# Fitting a nanobody to a response regulator

A tyrosine on a helix, flanked by leucines and aspartates, is the landmark of this site on a response regulator from a Betaproteobacteria bacterium. The binder is a nanobody. Nothing here is measured: the structures and all effects on binding come from computation.

Target, possibly one domain of the protein: MRVLVIEDNVDLRDYLRLALESQEYEVFTARNGQEALGYLNGHPVDVVLTDLFMPEMDGIETISTVRKQFPSVRVVAMSGRPGVDYLSVARELGVACTLRKPFEIDELLAALKNLQP

Starting nanobody: QVQLQESGGGLVQAGGSLRLSCAASGRTSRIPAMGWFRKAPGKEREFVAAIFWASGRIYYADSVKGRFAFSRDNAKNTVYLQMNSLKPEDTAVYYCVANRGVNANPDKAGYYQYWGQGTQVTVSS

Backbone model:
């Protein structure tokens, strides 16, 4: 299963990549939604894992675009932002799974296992 | 869960050196980051240094950069803080810390769920 991880923090991005590769996923990374959409236009991806936390709504906009342009790609959304329930908005956009930070890596691994055919 | 056991604190003269150790036990294979915080009397807890296990990238507080060196021994699940050129303002209780949740803010105390008991470092003038 091919996973594209969208995360702007290099340490978290590296952690997620290595954790998922240890479970035999094929992992690609992007620093933001624009970089991710560029990758999707040229390469097949089964799952997008994206962080919704940001100074603005870039993650929500990215999910909306992925859902419209790549409808077979499933989305797993992560968020730790307080005050606004961005995960509820992500669910309305039809993401396959939501994770509230901080979460244990085993929760992500279980979610991805449930998405396999 | 994770247990943290610190050692290596003590009394030292200004300009001297100490090496702190922190051994982690329990469910350690899922730890994203480990580090050190310190608390001086009358002050808030202060970030000192942290490592992200996956990348091996190390972050230091500006006040200790160039004087302190963070390292690890993966085989022993142990991190070390080599403290050189110690100053009286380095006097504090030093805490080993670790997190378990997916998080990216190594300099924030609230992101670490596991804290050691602390070890006293006292630097005399």
């Amino acid at each position: 299963m091919r996973v594209l991880v969208i995360e702007d923090n290099v340490d978290l991005r590296d952690y997620l990549r290595l954790a998922l590769e240890s479970q035999e996923y094929e992992v690609f990374t992007a620093r933001n939604g624009q970089e991710a959409l560029g990758y999707l236009n040229g390469h097949p991806v089964d799952v997008v894992l994206t962080d919704l936390f940001m100074p603005e709504m870039d993650g929500i906009e990215t999910i909306s675009t992925v859902r419209k342009q790549f409808p077979s790609v499933r989305v797993v959304a992560m968020s730790g932002r307080p005050g606004v329930d961005y995960l509820s908005v992500a669910r309305e956009l039809g993401v396959a799974c939501t994770l509230r930070k901080p979460f244990e890596i085993d929760e992500l691994l279980a979610a991805l296992k449930n998405l396999q055919p | 869960q994770v247990q943290l056991q610190e050692s290596g604190g003590g009394l030292v003269q200004a300009g001297g050196s100490l090496r702190l150790s922190c051994a982690a036990s329990g469910r350690t294979s899922r730890i994203p980051a480990m580090g050190w915080f310190r608390k001086a009397p009358g002050k808030e807890r202060e970030f000192v240094a942290a490592i992200f296990w996956a990348s091996g990238r190390i972050y230091y507080a500006d006040s200790v950069k160039g004087r302190f060196a963070f390292s690890r021994d993966n085989a022993k699940n142990t991190v070390y803080l080599q403290m050189n050129s110690l100053k009286p303002e380095d006097t504090a209780v030093y805490y080993c810390v670790a997190n378990r949740g997916v998080n990216a803010n190594p300099d924030k105390a609230g992101y670490y769920q596991y804290w050691g008991q602390g070890t006293q470092v006292t630097v005399s003038s």

Residues are numbered sequentially along each chain, not by an antibody scheme. The landmark is target Y15. Every edit is to the binder, and each trial is compared with the reference, the best design so far.

## CDR1 and CDR2 along the Y15 helix

Trial 1. In CDR2, binder F52 rests against target D11, and binder A54 against target Y15. What does F52Y/A54K do?

Prediction: The pair is disfavored by the calculation. No reliable binding arrangement emerges, so neither new contacts nor separate effects can be read.

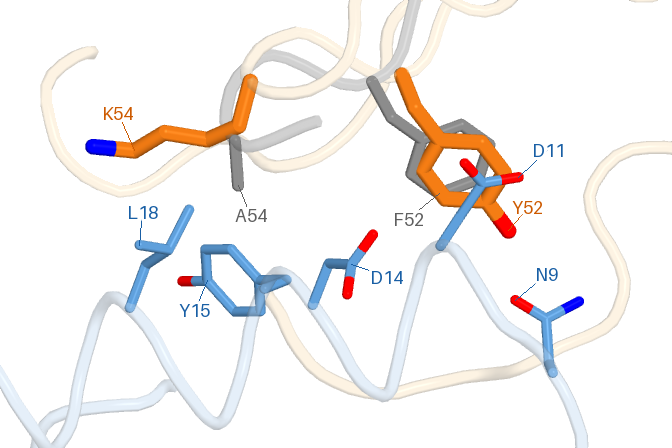
F52Y/A54K near target D11, D14 and Y15, with old side chains gray, new ones orange and target residues blue. Only one of the repeated predictions is pictured each time, with dashes for its possible hydrogen bonds; the discussion ignores those that don't recur across predictions.

Trial 2. Binder P32, in CDR1, lies against target Y15. How does P32Y fare?

Prediction: It is predicted to be neutral. The new ring touches target L12 as well as Y15, and binder V102 also reaches Y15, but more contact brings no advantage. Proline stays.

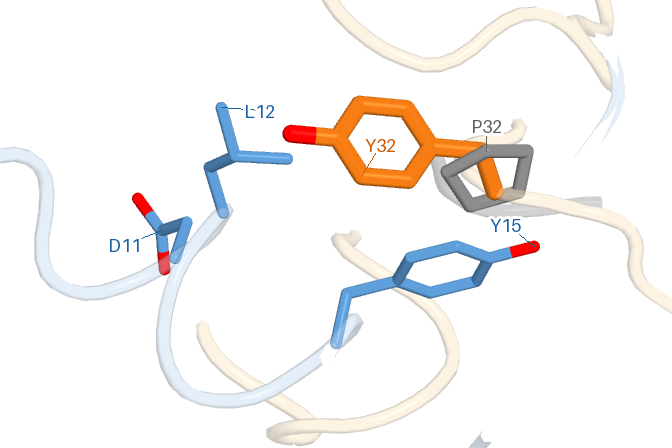
P32Y beside target D11, L12 and Y15.

Trial 3. What does F52N do to the binder position whose ring meets target D11?

Prediction: The design ranks lower and cannot be placed reliably on the target. Although its neighbor is charged, this position may need a ring's bulk more than a small polar amide.

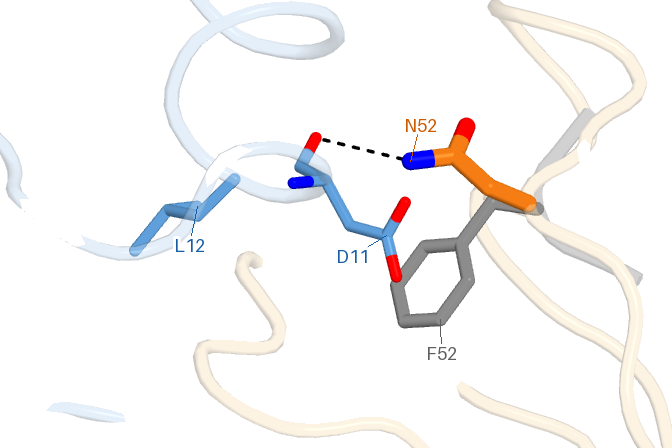
F52N near target D11 and L12.

Trial 4. How does P32L compare with the proline against target Y15?

Prediction: It is a far better predicted binder and becomes the reference. Leucine has the same partner, so the contacts alone do not explain the gain. Its flexible, nonpolar side chain may fit the ring more closely than either proline or tyrosine.

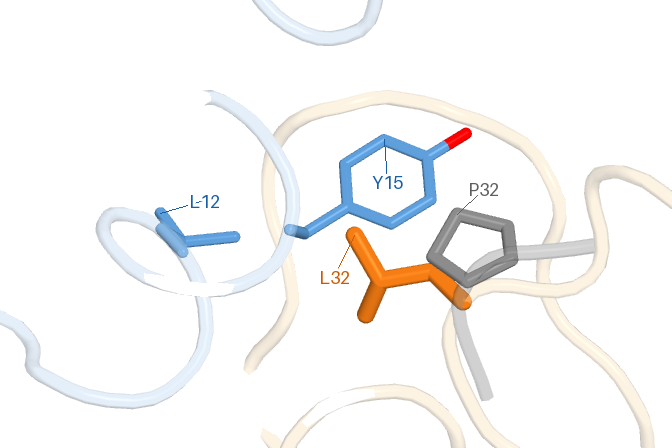
P32L beside target L12 and Y15.

Trial 5. In CDR1, binder R30 makes a backbone hydrogen bond to target Y15 and leans on target I105. What follows from R30G?

Prediction: The edit is computed to be unfavorable. The hydrogen bond survives, but the I105 contact goes. Glycine probably leaves that nonpolar surface uncovered and may loosen the loop.

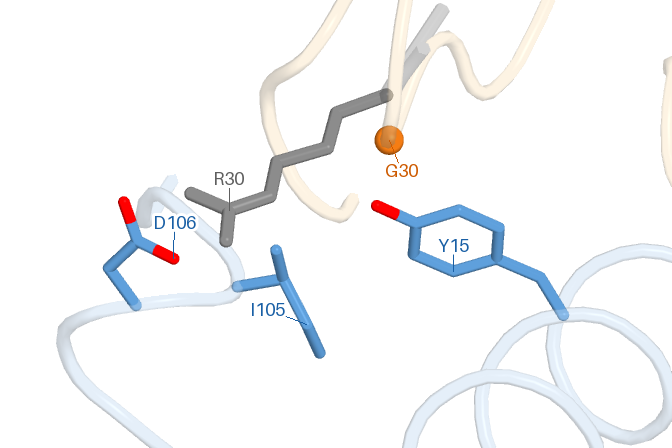
R30G with target Y15, I105 and D106.

Trial 6. Binder L32 sits against target Y15. What is the effect of L32T?

Prediction: The calculation disfavors it. Threonine only grazes Y15, and is probably too short and polar to cover the ring.

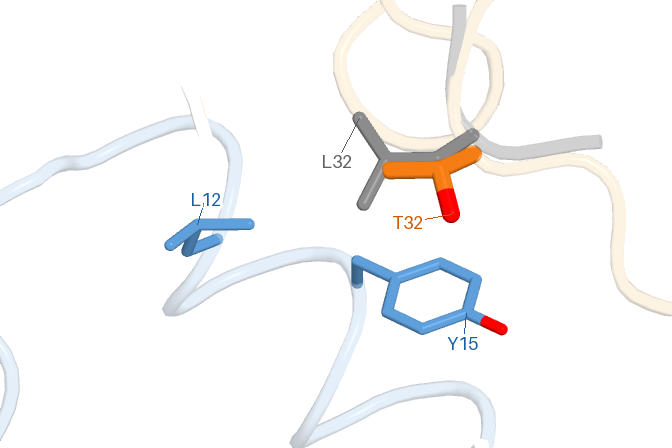
L32T beside target L12 and Y15.

## The K101 loop and the Y15 patch

Trial 7. Binder N103, in CDR3, only brushes target L12, K101 and P102. What does N103D change?

Prediction: It is predicted to be beneficial and joins L32 in the reference. Aspartate settles against target K101 and P102. A negative charge plausibly suits the nearby lysine, although no salt bridge appears.

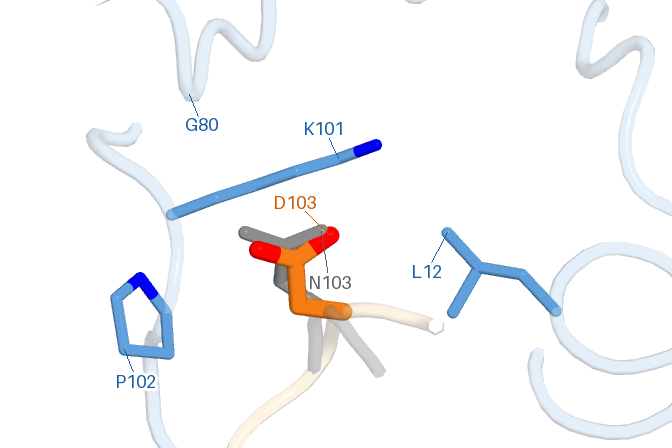
N103D near target L12, K101 and P102.

Trial 8. Binder R30 and L32 both engage target Y15, and R30 also touches target I105. How does R30Y/L32W fare?

Prediction: It ranks far lower, with no trustworthy model of the complex. Two new rings might crowd Y15, but this trial cannot separate their effects.

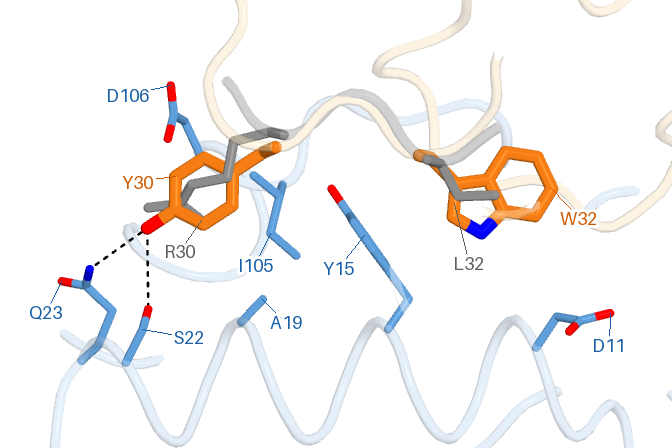
R30Y/L32W with target Y15, A19, S22 and I105.

Trial 9. Binder L32 meets target Y15, while binder A104 in CDR3 skims target N9 and L12. What comes of L32S/A104V?

Prediction: This is a much poorer predicted binder. Serine still touches Y15, and valine presses on N9 and L12. Binder R100 gains a salt bridge to target D106 and binder V102 reaches target L16, while binder D103 loses target K101. Losing leucine's nonpolar bulk would fit the threonine result, but valine may contribute too.

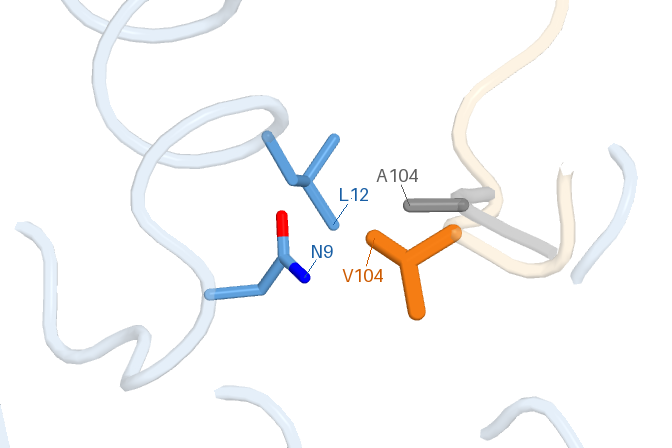
The A104V edit beside target N9 and L12.

Trial 10. What does L32W alone do where leucine meets target Y15?

Prediction: It is strongly disfavored by the calculation, and no dependable arrangement is found. Tryptophan may be too large for a space that accepts tyrosine. This edit alone could account for trial 8.

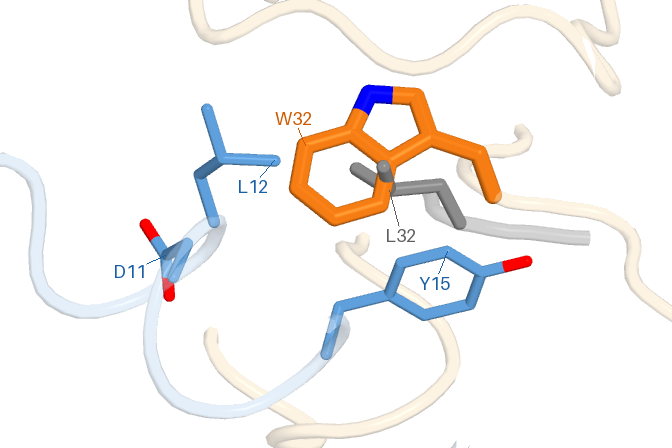
L32W near target D11, L12 and Y15.

Trial 11. Binder L32 contacts target Y15, and binder D103 contacts target K101 and P102. How does L32I/D103S compare?

Prediction: The pair ranks lower. Isoleucine keeps Y15, while serine keeps only P102. Binder R30 trades its backbone hydrogen bond to Y15 for a salt bridge with target D106, and binder A104 meets target N9. The shifted branch, the lost charge or both could be responsible.

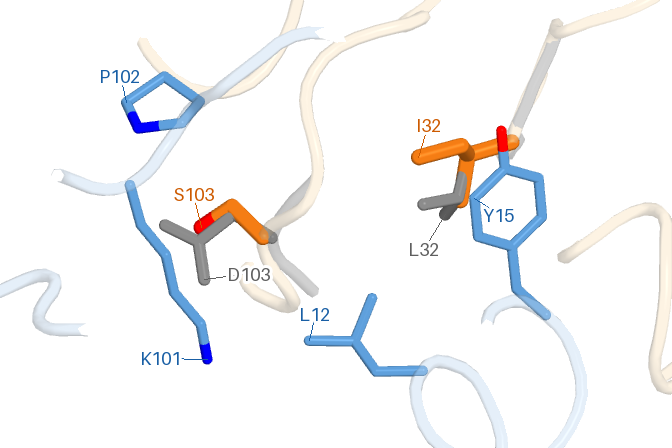
L32I/D103S with target L12, Y15, K101 and P102.

Trial 12. In CDR3, binder R100 forms a salt bridge with target E104. Binder V102 touches target L12, Y15, F103 and I105, and shares a backbone hydrogen bond with that F103. What does R100K/V102Y do?

Prediction: The pair is computed to be favorable, and both edits enter the reference. Lysine gives up the salt bridge and only brushes the target. Tyrosine keeps the backbone bond, lies among target L12, Y15, L16, M78, K101 and F103, and hydrogen-bonds to target E7. Binder L32 gains target L12, while binder D103 loses K101. A hydroxyl-tipped ring plausibly suits this largely nonpolar pocket with its acidic residue, though neither edit is tested alone.

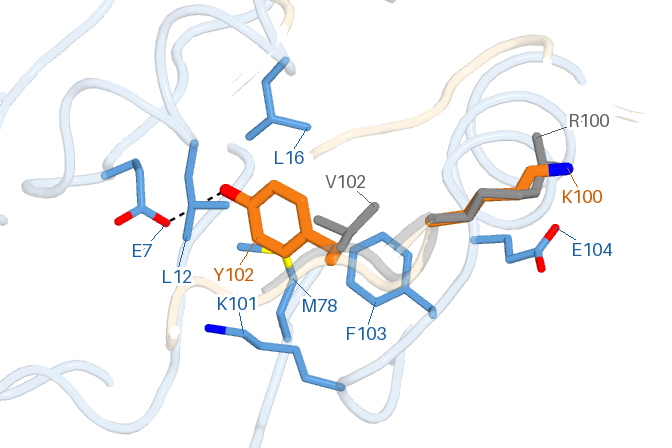
R100K/V102Y with target E7, L12, L16, M78, F103 and E104.

Trial 13. Binder F52 rests on target D11, and binder Y102 reaches through the pocket to target E7. What follows from F52Y/Y102V?

Prediction: The combination is predicted to be deleterious. Y52 still meets D11. Valine retains target L12, Y15 and the backbone bond to F103, but loses E7, L16, M78 and K101. The emptier pocket is a likely cause, although F52Y may share in it.

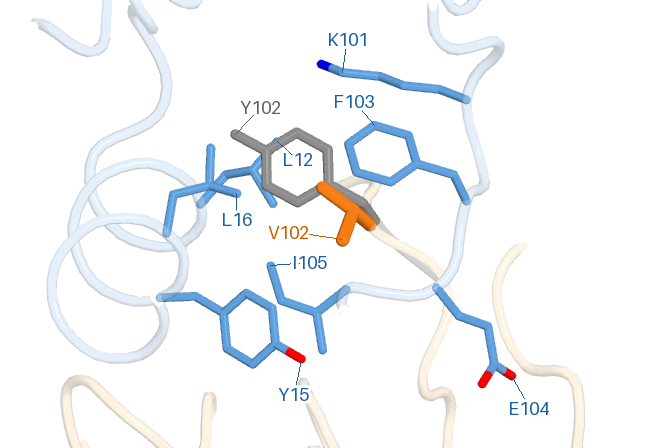
The Y102V edit with target L12, Y15, L16 and F103.

## The helix face from D11 to Q23

Trial 14. Binder L32 now touches both target L12 and Y15. How does L32W fare in this setting?

Prediction: It ranks far lower, again without a reliable complex. The changes in CDR3 apparently make no room for tryptophan.

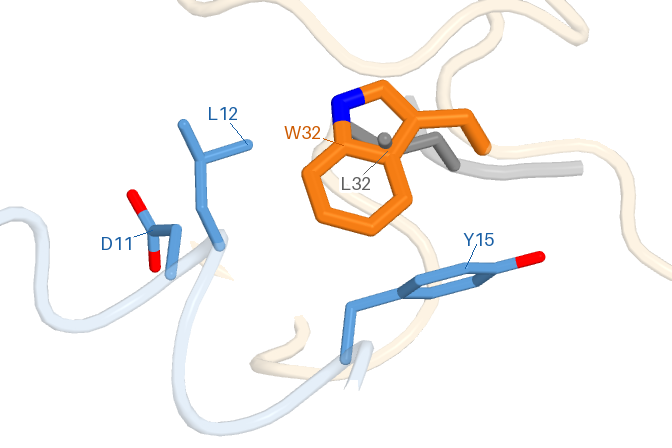
L32W with target D11, L12 and Y15.

Trial 15. Binder A54 sits against target D14 and Y15. What is the effect of A54L?

Prediction: The result is a poorer predicted binder. Leucine touches target Y15 and L18, but binder S55 loses its hydrogen bond and contact with target D11, and binder L32 loses target L12. The extra bulk may push CDR2 off the helix.

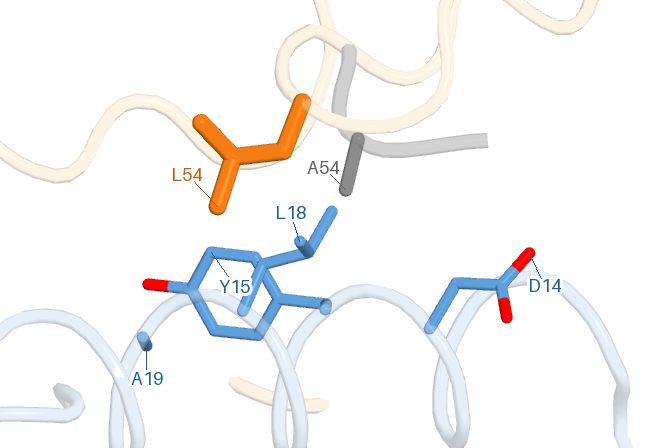
A54L near target D14, Y15 and L18.

Trial 16. Besides its backbone bond to target Y15, binder R30 now hydrogen-bonds to target S22, touches I105 and forms a salt bridge with D106. What does R30Y do?

Prediction: The ranking is about unchanged, and arginine stays. Tyrosine keeps the backbone bond, lies against target Y15, A19 and I105, and hydrogen-bonds to S22 and Q23. These contacts may offset the lost salt bridge. Unlike glycine, both large residues cover I105.

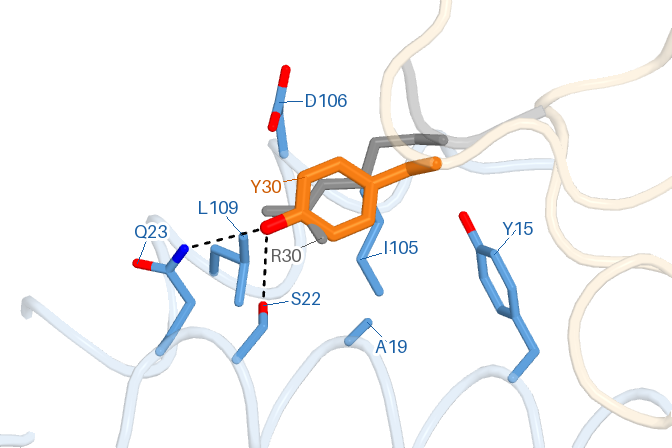
R30Y with target Y15, A19, S22, Q23, I105 and D106.

Trial 17. Binder G56, in CDR2, has no consistent contact with the target. How does G56S fare?

Prediction: It is computed to be strongly unfavorable. Serine makes no lasting contact either. Binder S55 loses its packing against target D11 and D14, and binder Y59 its packing against D11, although binder D103 regains target K101. The turn may need a backbone shape that glycine adopts most easily.

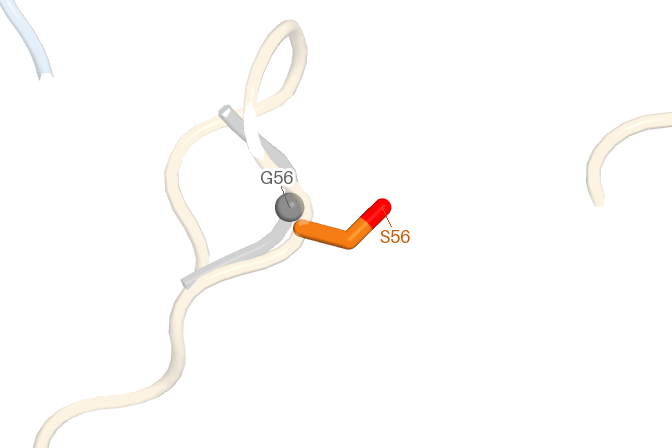
G56S, with no target residue close enough to be drawn.

## What the target wants

The best design is the reference from trial 12. It carries P32L, R100K, V102Y and N103D, and is a far better predicted binder than the start, with a confidently modelled interface.

Final nanobody: QVQLQESGGGLVQAGGSLRLSCAASGRTSRILAMGWFRKAPGKEREFVAAIFWASGRIYYADSVKGRFAFSRDNAKNTVYLQMNSLKPEDTAVYYCVANKGYDANPDKAGYYQYWGQGTQVTVSS

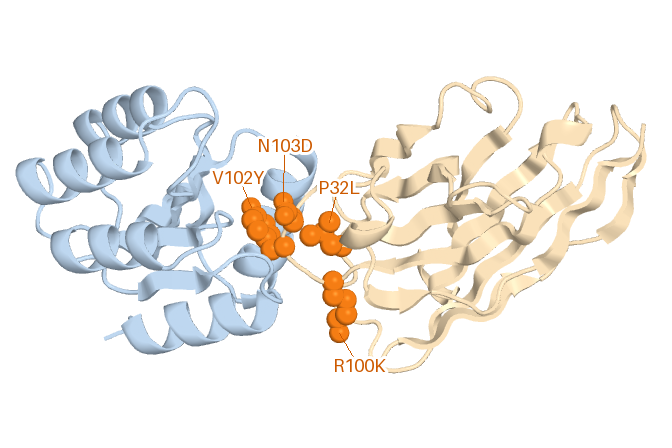
The final complex, target pale blue and binder pale orange, with side chains that differ from the start as orange spheres.

The predictions favor leucine at binder position 32, against target L12 and Y15. They favor tyrosine at binder 102, reaching the pocket around target L16, M78 and E7 while its backbone bonds to target F103, though that evidence comes from paired edits. At binder 103 they prefer aspartate to asparagine, beside the target K101 loop. Binder 30 takes a large side chain that covers target I105, either arginine or tyrosine.

In CDR2, the predictions favor keeping phenylalanine at 52, alanine at 54 and glycine at 56, with binder S55 and Y59 hydrogen-bonded to target D11. They disfavor tryptophan or a small polar residue at binder 32, glycine at 30, asparagine at 52, leucine at 54 and serine at 56.